The binder covers a patch of SixA, a phosphohistidine phosphatase from Aquisalimonas, made of an exposed strand and the loops and helical turns beside it. The patch offers backbone groups for hydrogen bonding and several hydrophobic side chains.

Target sequence: MQRVLLMRHGIAEDAGPGQRDSERALTDPGRRRVEAVATDLAATVGPVDRMVSSDYLRAIQTADILARHLQPGQREISTGLVPHGDPASVYDWLGALPDAPVTVLVGHEPQMNLLLGVGLTGTPWGPARFGKASVAMLAFQGGISAGRGQLELFLRAGLGVRSRE

Starting binder: MKITGELKKIAENLWKGKVTLYEEGEDEEPPIPIKEAPFLFESLEEAKDLVRQLLIVIGVSFGVSEEELEEALKNIKIQ

Backbone model:
């Protein structure tokens, strides 16, 4: 069983004059919301094995906060986790990695929505718009591949995560 | 193929939803689930929207008939 968490970055500032979009930083409220989500995720999944973020500043900063709570065994930056990146290429890359119980991806809309759709159905049709700091968790029996995911969790920022058994 | 959607309040400001895609059992056997999509939301209105979107995306992607999908959208169980 492998799990993939799909997370959209937290709330970021608008770009200033001359500032590139990729350089937009998290706001203070955005950081606090990511802290709350990270606390809930730590209570739900505990430490994670792998964390990969977009190279956009707001995604890196989101991943920095998550890493303090989830203590990933390894951490990387990917140029494929961008707003309009190909979701199929992400699944090809994930499927080629060594198995790990929990992988976290930190990225952007619309790609996060499309990754959710591809995981659930095999098609790039997103079922749910991710709010900033929203998280979906997909479970895969065996290898990570398109259409073989089961959604185990979808939560908005600030929700208390409660396990029901 | 059949598809169902449901929402259940599990705490003061917390809703659990689930969409299930399944095949009818043969010879009176129980249904076999193919895809499940559970989620948690604080807002009932947002949870209802997500259930509807999951029903549509999963249902269409797996070839659920238009009639079955319309029925599932009408009969979302809300508790």
């Amino acid at each position: 069983m492998q799990r993939v968490l799909l997370m959209r970055h937290g709330i970021a500032e608008d770009a200033g004059p001359g500032q590139r979009d990729s350089e937009r930083a998290l706001t203070d409220p955005g950081r606090r919301r990511v802290e709350a989500v990270a606390t809930d995720l730590a209570a739900t999944v505990g430490p994670v094995d792998r964390m990969v973020s977009s190279d956009y500043l707001r995604a890196i900063q989101t991943a920095d906060i998550l890493a303090r709570h989830l203590q990933p065994g390894q951490r990387e930056i990917s140029t494929g986790l961008v707003p309009h990146g190909d979701p199929a290429s992400v699944y090809d890359w994930l499927g080629a990695l060594p198995d790990a119980p929990v992988t976290v991806l930190v990225g952007h809309e619309p790609q996060m929505n499309l990754l959710l759709g591809v995981g659930l159905t095999g098609t790039p049709w997103g079922p749910a718009r991710f709010g900033k700091a929203s998280v979906a968790m997909l479970a895969f029996q065996g290898g990570i591949s398109a259409g073989r995911g089961q959604l185990e969790l979808f939560l908005r920022a600030g929700l208390g995560v409660r396990s029901r058994e | 193929m059949k598809i169902t959607g449901e929402l259940k309040k599990i705490a003061e400001n917390l809703w659990k939803g689930k969409v299930t895609l399944y095949e009818e059992g043969e010879d009176e056997e129980p249904p076999i689930p193919i895809k499940e999509a559970p989620f948690l939301f604080e807002s009932l209105e947002e949870a209802k929207d997500l259930v509807r979107q999951l029903l549509i995306v999963i249902g269409v992607s797996f070839g659920v008939s238009e009639e079955e999908l319309e029925e599932a959208l009408k009969n979302i169980k809300i508790q």

The binder has 79 residues, so higher numbers always belong to the target. Its third strand runs along the target's Q150 to F154, while its first helix lies over T121, W125 and P127. Every structure and outcome here is computed, and none has been checked by experiment. Each trial mutates the parent sequence, meaning the best design so far.

Q: Is the V57L variant predicted to retain less affinity than the parent sequence?

A: Yes, it is predicted to retain less. In the helix, V57 rests against W125 and P127. Leucine keeps both and reaches T121 and T123, but elsewhere E42 loses touch with L159. The longer side chain may nudge the binder out of place.

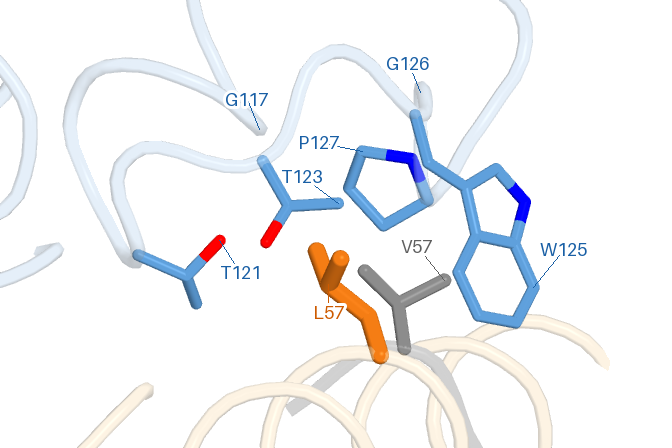
V57L near T121, T123, W125 and P127, with the old side chain gray, the new one orange and the target's residues blue. The close-ups each come from a single predicted structure, whose polar contacts are dashed; only those that persist from model to model count as bonds in the text.

Q: Is K35S worth synthesizing if the goal is tighter binding?

A: No, it is predicted to bind far worse. From the third strand, K35 lies against L120 and hydrogen bonds to the backbone of L120, G147 and G149. Serine is probably too short to do either job, and the variant finds no reliable placement.

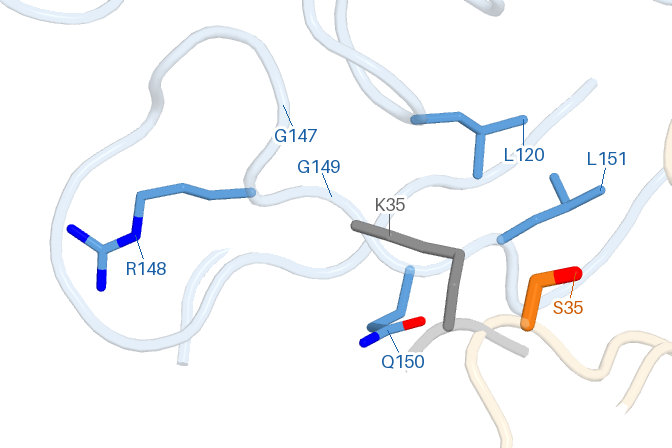
K35S laid onto the parent's pose, near L120, G147 and G149.

Q: Do E36K and L54F together improve or worsen predicted binding?

A: They worsen it. In the parent, strand residue E36 bonds to Q150 through backbone, and helix residue L54 touches P127. The variant's position is uncertain, so the charge reversal and the added bulk cannot be judged separately.

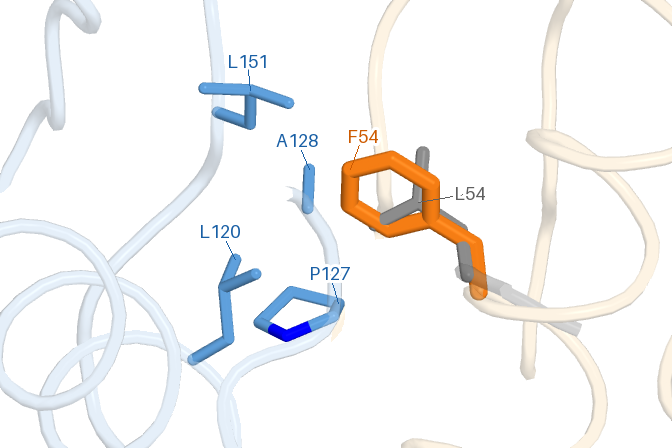
L54F near L120, P127, A128 and L151.

Q: Should F62V be considered a downgrade?

A: Yes, a large predicted downgrade. The helix's F62 sits against T121, and with valine no convincing complex emerges. Valine is smaller and less suited to helices, and either could matter.

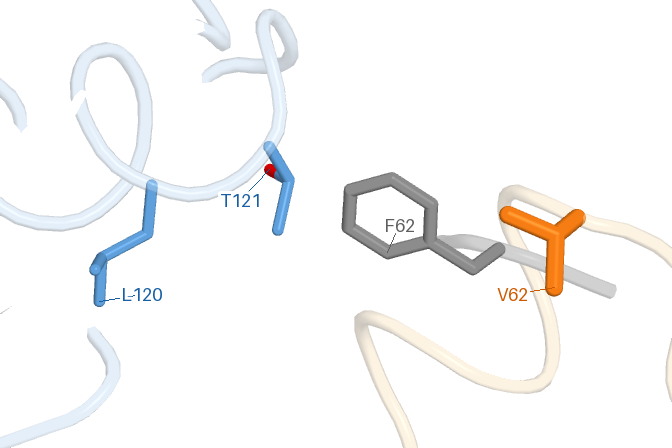
F62V beside L120 and T121.

Q: Would you expect E36Q with L50M to help the binder engage the target?

A: No, the pair should hinder engagement. E36 bonds to Q150, while L50 in the helix covers A128 and F154. One mutation removes a charge and the other adds flexibility, but without a dependable model, neither can take the blame.

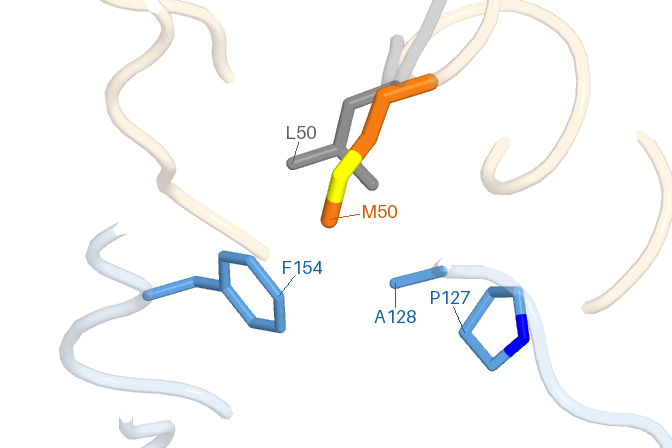
L50M near P127, A128 and F154.

Q: Would V57F be expected to raise or lower binding?

A: Lower it, most likely. The aromatic ring replaces the valine on W125 and P127, and the docking becomes uncertain. Leucine also loses here, which suggests limited room.

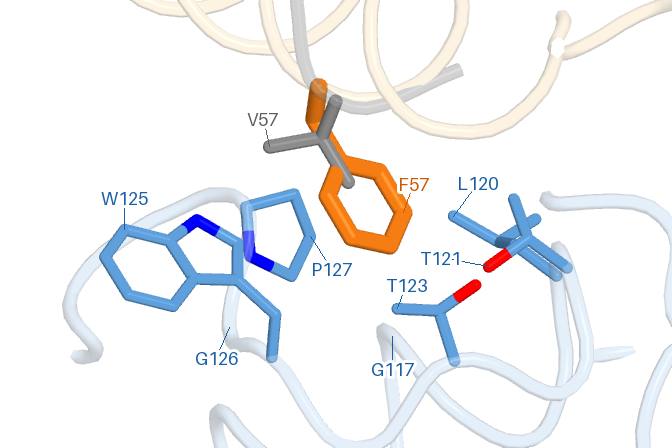
V57F among T121, T123, W125 and P127.

Q: Is the variant with A37V and F62N predicted to retain less affinity?

A: Yes, far less, with no settled binding mode. Valine enlarges the strand's alanine against L151, and asparagine puts a polar group where F62 meets T121. The loss fits the earlier result at 62, although A37V may contribute.

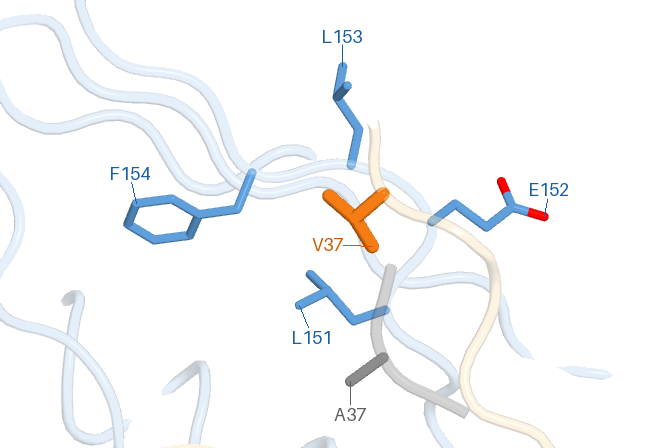
A37V laid onto the parent's pose, beside L151 to F154.

Q: Is F39W worth making for tighter binding?

A: No, its predicted binding is much worse. F39, in the third strand, only grazes F154, yet tryptophan leaves the complex poorly defined. So light a contact does not explain the loss, though the larger ring may disturb the binder's own packing.

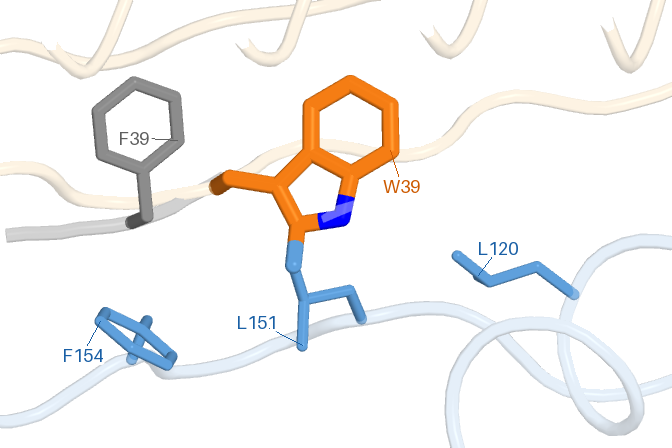
F39W near L120, L151 and F154.

Q: Do T4S and P38L together improve or worsen predicted binding?

A: They improve it greatly. Position 4, in the first strand, makes no lasting target contact with either residue. P38 leans on L151 and E152, whereas L38 keeps the E152 contact and forms backbone-to-backbone hydrogen bonds with L151 and F154. L40 also gains contact with L155.

Proline lacks a backbone NH, so replacing it plausibly lets the strands pair more fully, though neither mutation is tested alone. Both enter the parent sequence.

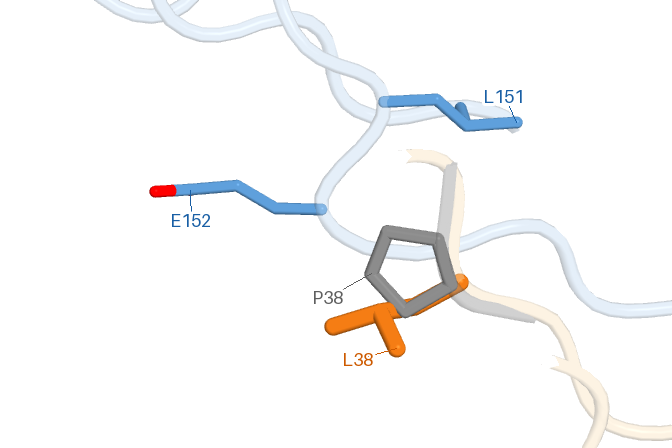
P38L beside L151 and E152.

Q: Is L54F, on its own, a downgrade from this new parent?

A: Yes, a predicted downgrade. Leucine touches P127, and phenylalanine adds L120, A128 and L151, but L40 loses its contact with L155. The ring may gain its contacts at the expense of the neighboring strand's fit.

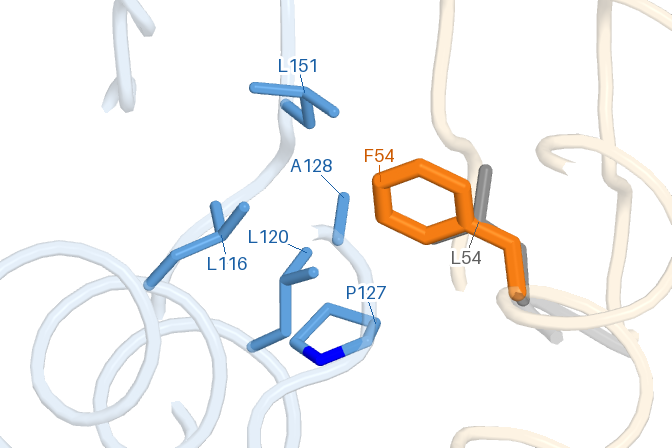
L54F among L120, P127, A128 and L151.

Q: Would you expect E46Y to help engagement?

A: No, it should hinder it. The helix's E46 forms a salt bridge with R156, which tyrosine merely brushes. L38 gains a backbone bond to L153, but that apparently cannot make up for the lost charge pair.

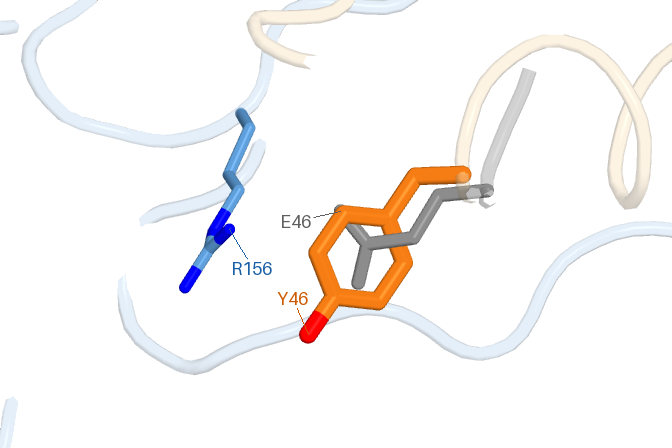
E46Y beside R156.

Q: Would F41M be expected to raise or lower binding?

A: Raise it, most likely. In the third strand, F41 contacts F154 and R156, while methionine keeps only F154. The contacts do not explain the gain, though a flexible chain may settle more easily than a rigid ring. M41 joins S4 and L38 in the parent sequence.

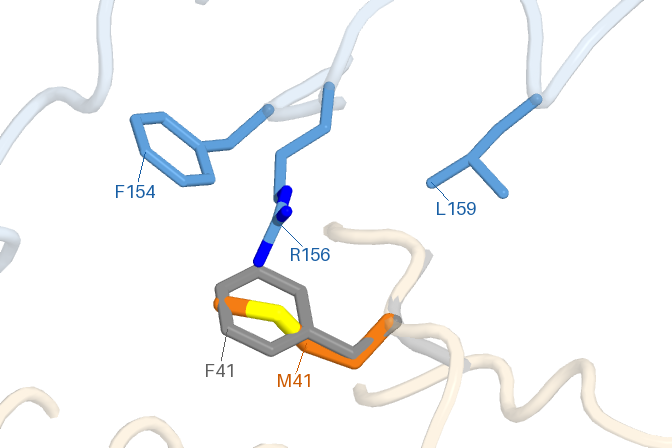
F41M near F154, R156 and L159.

Q: Is the F39Y variant predicted to retain less affinity?

A: Yes, much less. F39 now rests on F154, and adding a hydroxyl leaves the binder without a credible placement. Tyrosine and tryptophan are both larger and more polar than phenylalanine, so this site may be tight and hydrophobic.

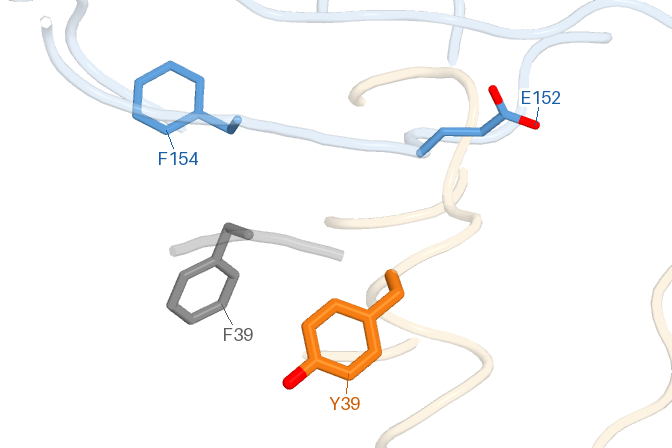
F39Y laid onto the parent's pose, near E152 and F154.

Q: Is L38Y with I58S worth synthesizing?

A: No, the pair is predicted to bind far worse. L38 pairs with the target strand and touches E152, while the helix's I58 just reaches T121. With no trustworthy structure, the cause could be the bulky tyrosine, the small polar serine, or both.

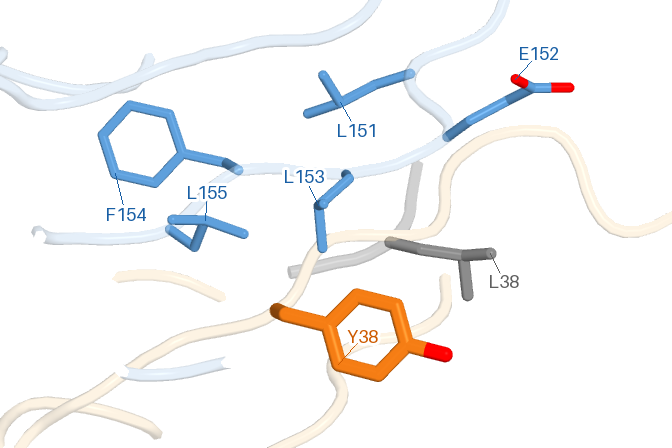
L38Y laid onto the parent's pose, along L151 to L155.

Q: Do E36R and I56V together improve or worsen predicted binding?

A: Neither; they look neutral. Arginine preserves glutamate's backbone bonds to Q150 and L151, and valine in the helix meets W125 as isoleucine does. Backbone bonding may be why the charge reversal is tolerated. The parent is kept.

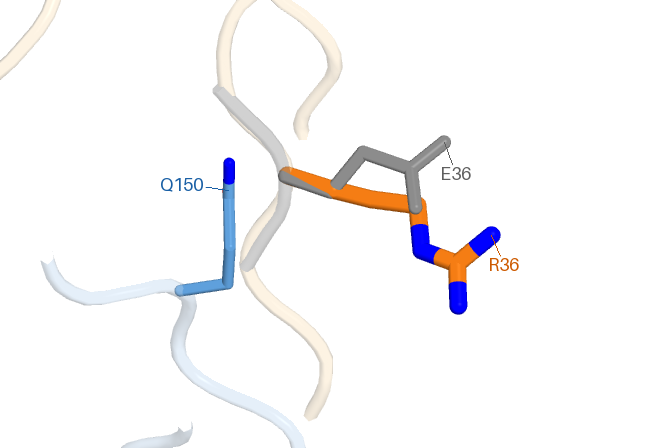
E36R beside Q150.

Q: Is L38M with E42F a downgrade?

A: No, the prediction is essentially a lateral move. Methionine keeps leucine's backbone bonds and E152 contact, consistent with the backbone mattering most here. In the loop, E42 rests on L159, while phenylalanine only skims A157, G158, L159 and V161. Neither mutation is adopted.

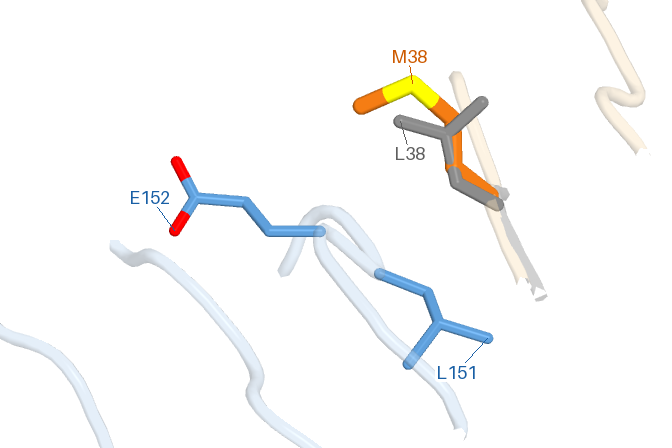
L38M beside L151 and E152.

Q: Would you expect L14Q with I58Q to help engagement?

A: No, they should hinder it severely. In the second strand, Q14 keeps leucine's contact with L159 and bonds to the G160 backbone. Q58 trades a faint T121 contact for a bond to the L151 backbone.

The whole binder shifts. K35 gains a salt bridge with E152, and L38 and L40 gain backbone bonds to E152 and R156. But I34 loses its bond to Q150, and K35 lets go of L120. The new polar contacts seem a poor substitute for the original alignment.

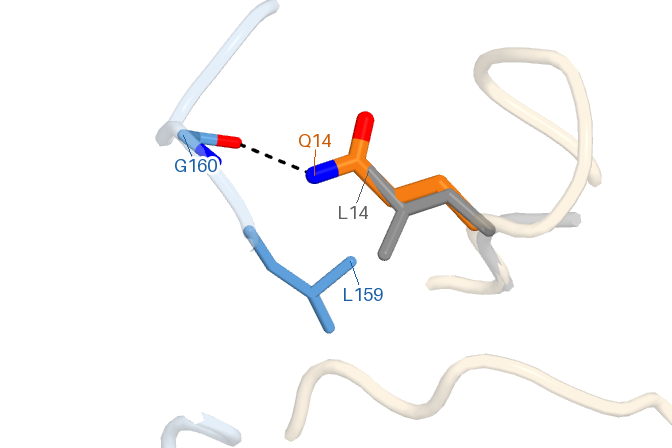
L14Q near L159 and G160, with the old binder laid onto the new pose.

The best design overall carries T4S, P38L and F41M. It is predicted to bind far better than the start, with a confidently modelled interface.

Final binder: MKISGELKKIAENLWKGKVTLYEEGEDEEPPIPIKEALFLMESLEEAKDLVRQLLIVIGVSFGVSEEELEEALKNIKIQ

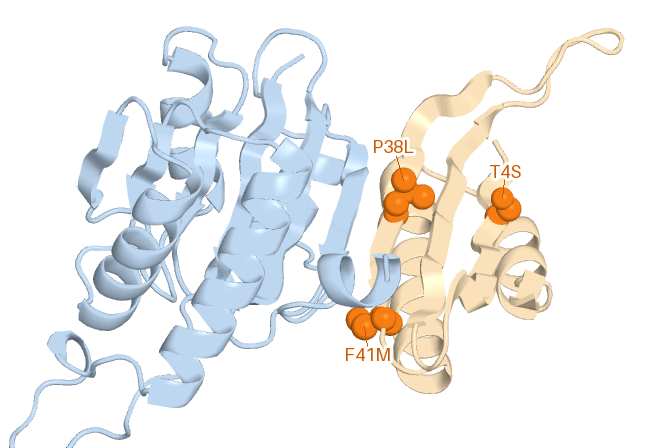
The final complex, with the target pale blue, the binder pale orange and the side chains that differ from the start as orange spheres.

The predictions favor a binder that pairs its strand with the target's Q150 to F154, using the backbone at 34, 36, 38 and 40. Position 38 does well with leucine or methionine in place of proline. Lysine at 35 anchors the strand near L120, G147 and G149, and glutamate at 46 matches the charge of R156.

Around F154, the models prefer phenylalanine at 39 and methionine at 41, with leucine retained at 50. Along the helix, they favor leucine at 54 and compact valine at 57 over P127 and W125, and phenylalanine at 62 against T121. They argue against shortening 35 or 62 and against enlarging 39, 54 or 57. Polar residues at 58 also look risky, though they are only tried alongside other mutations.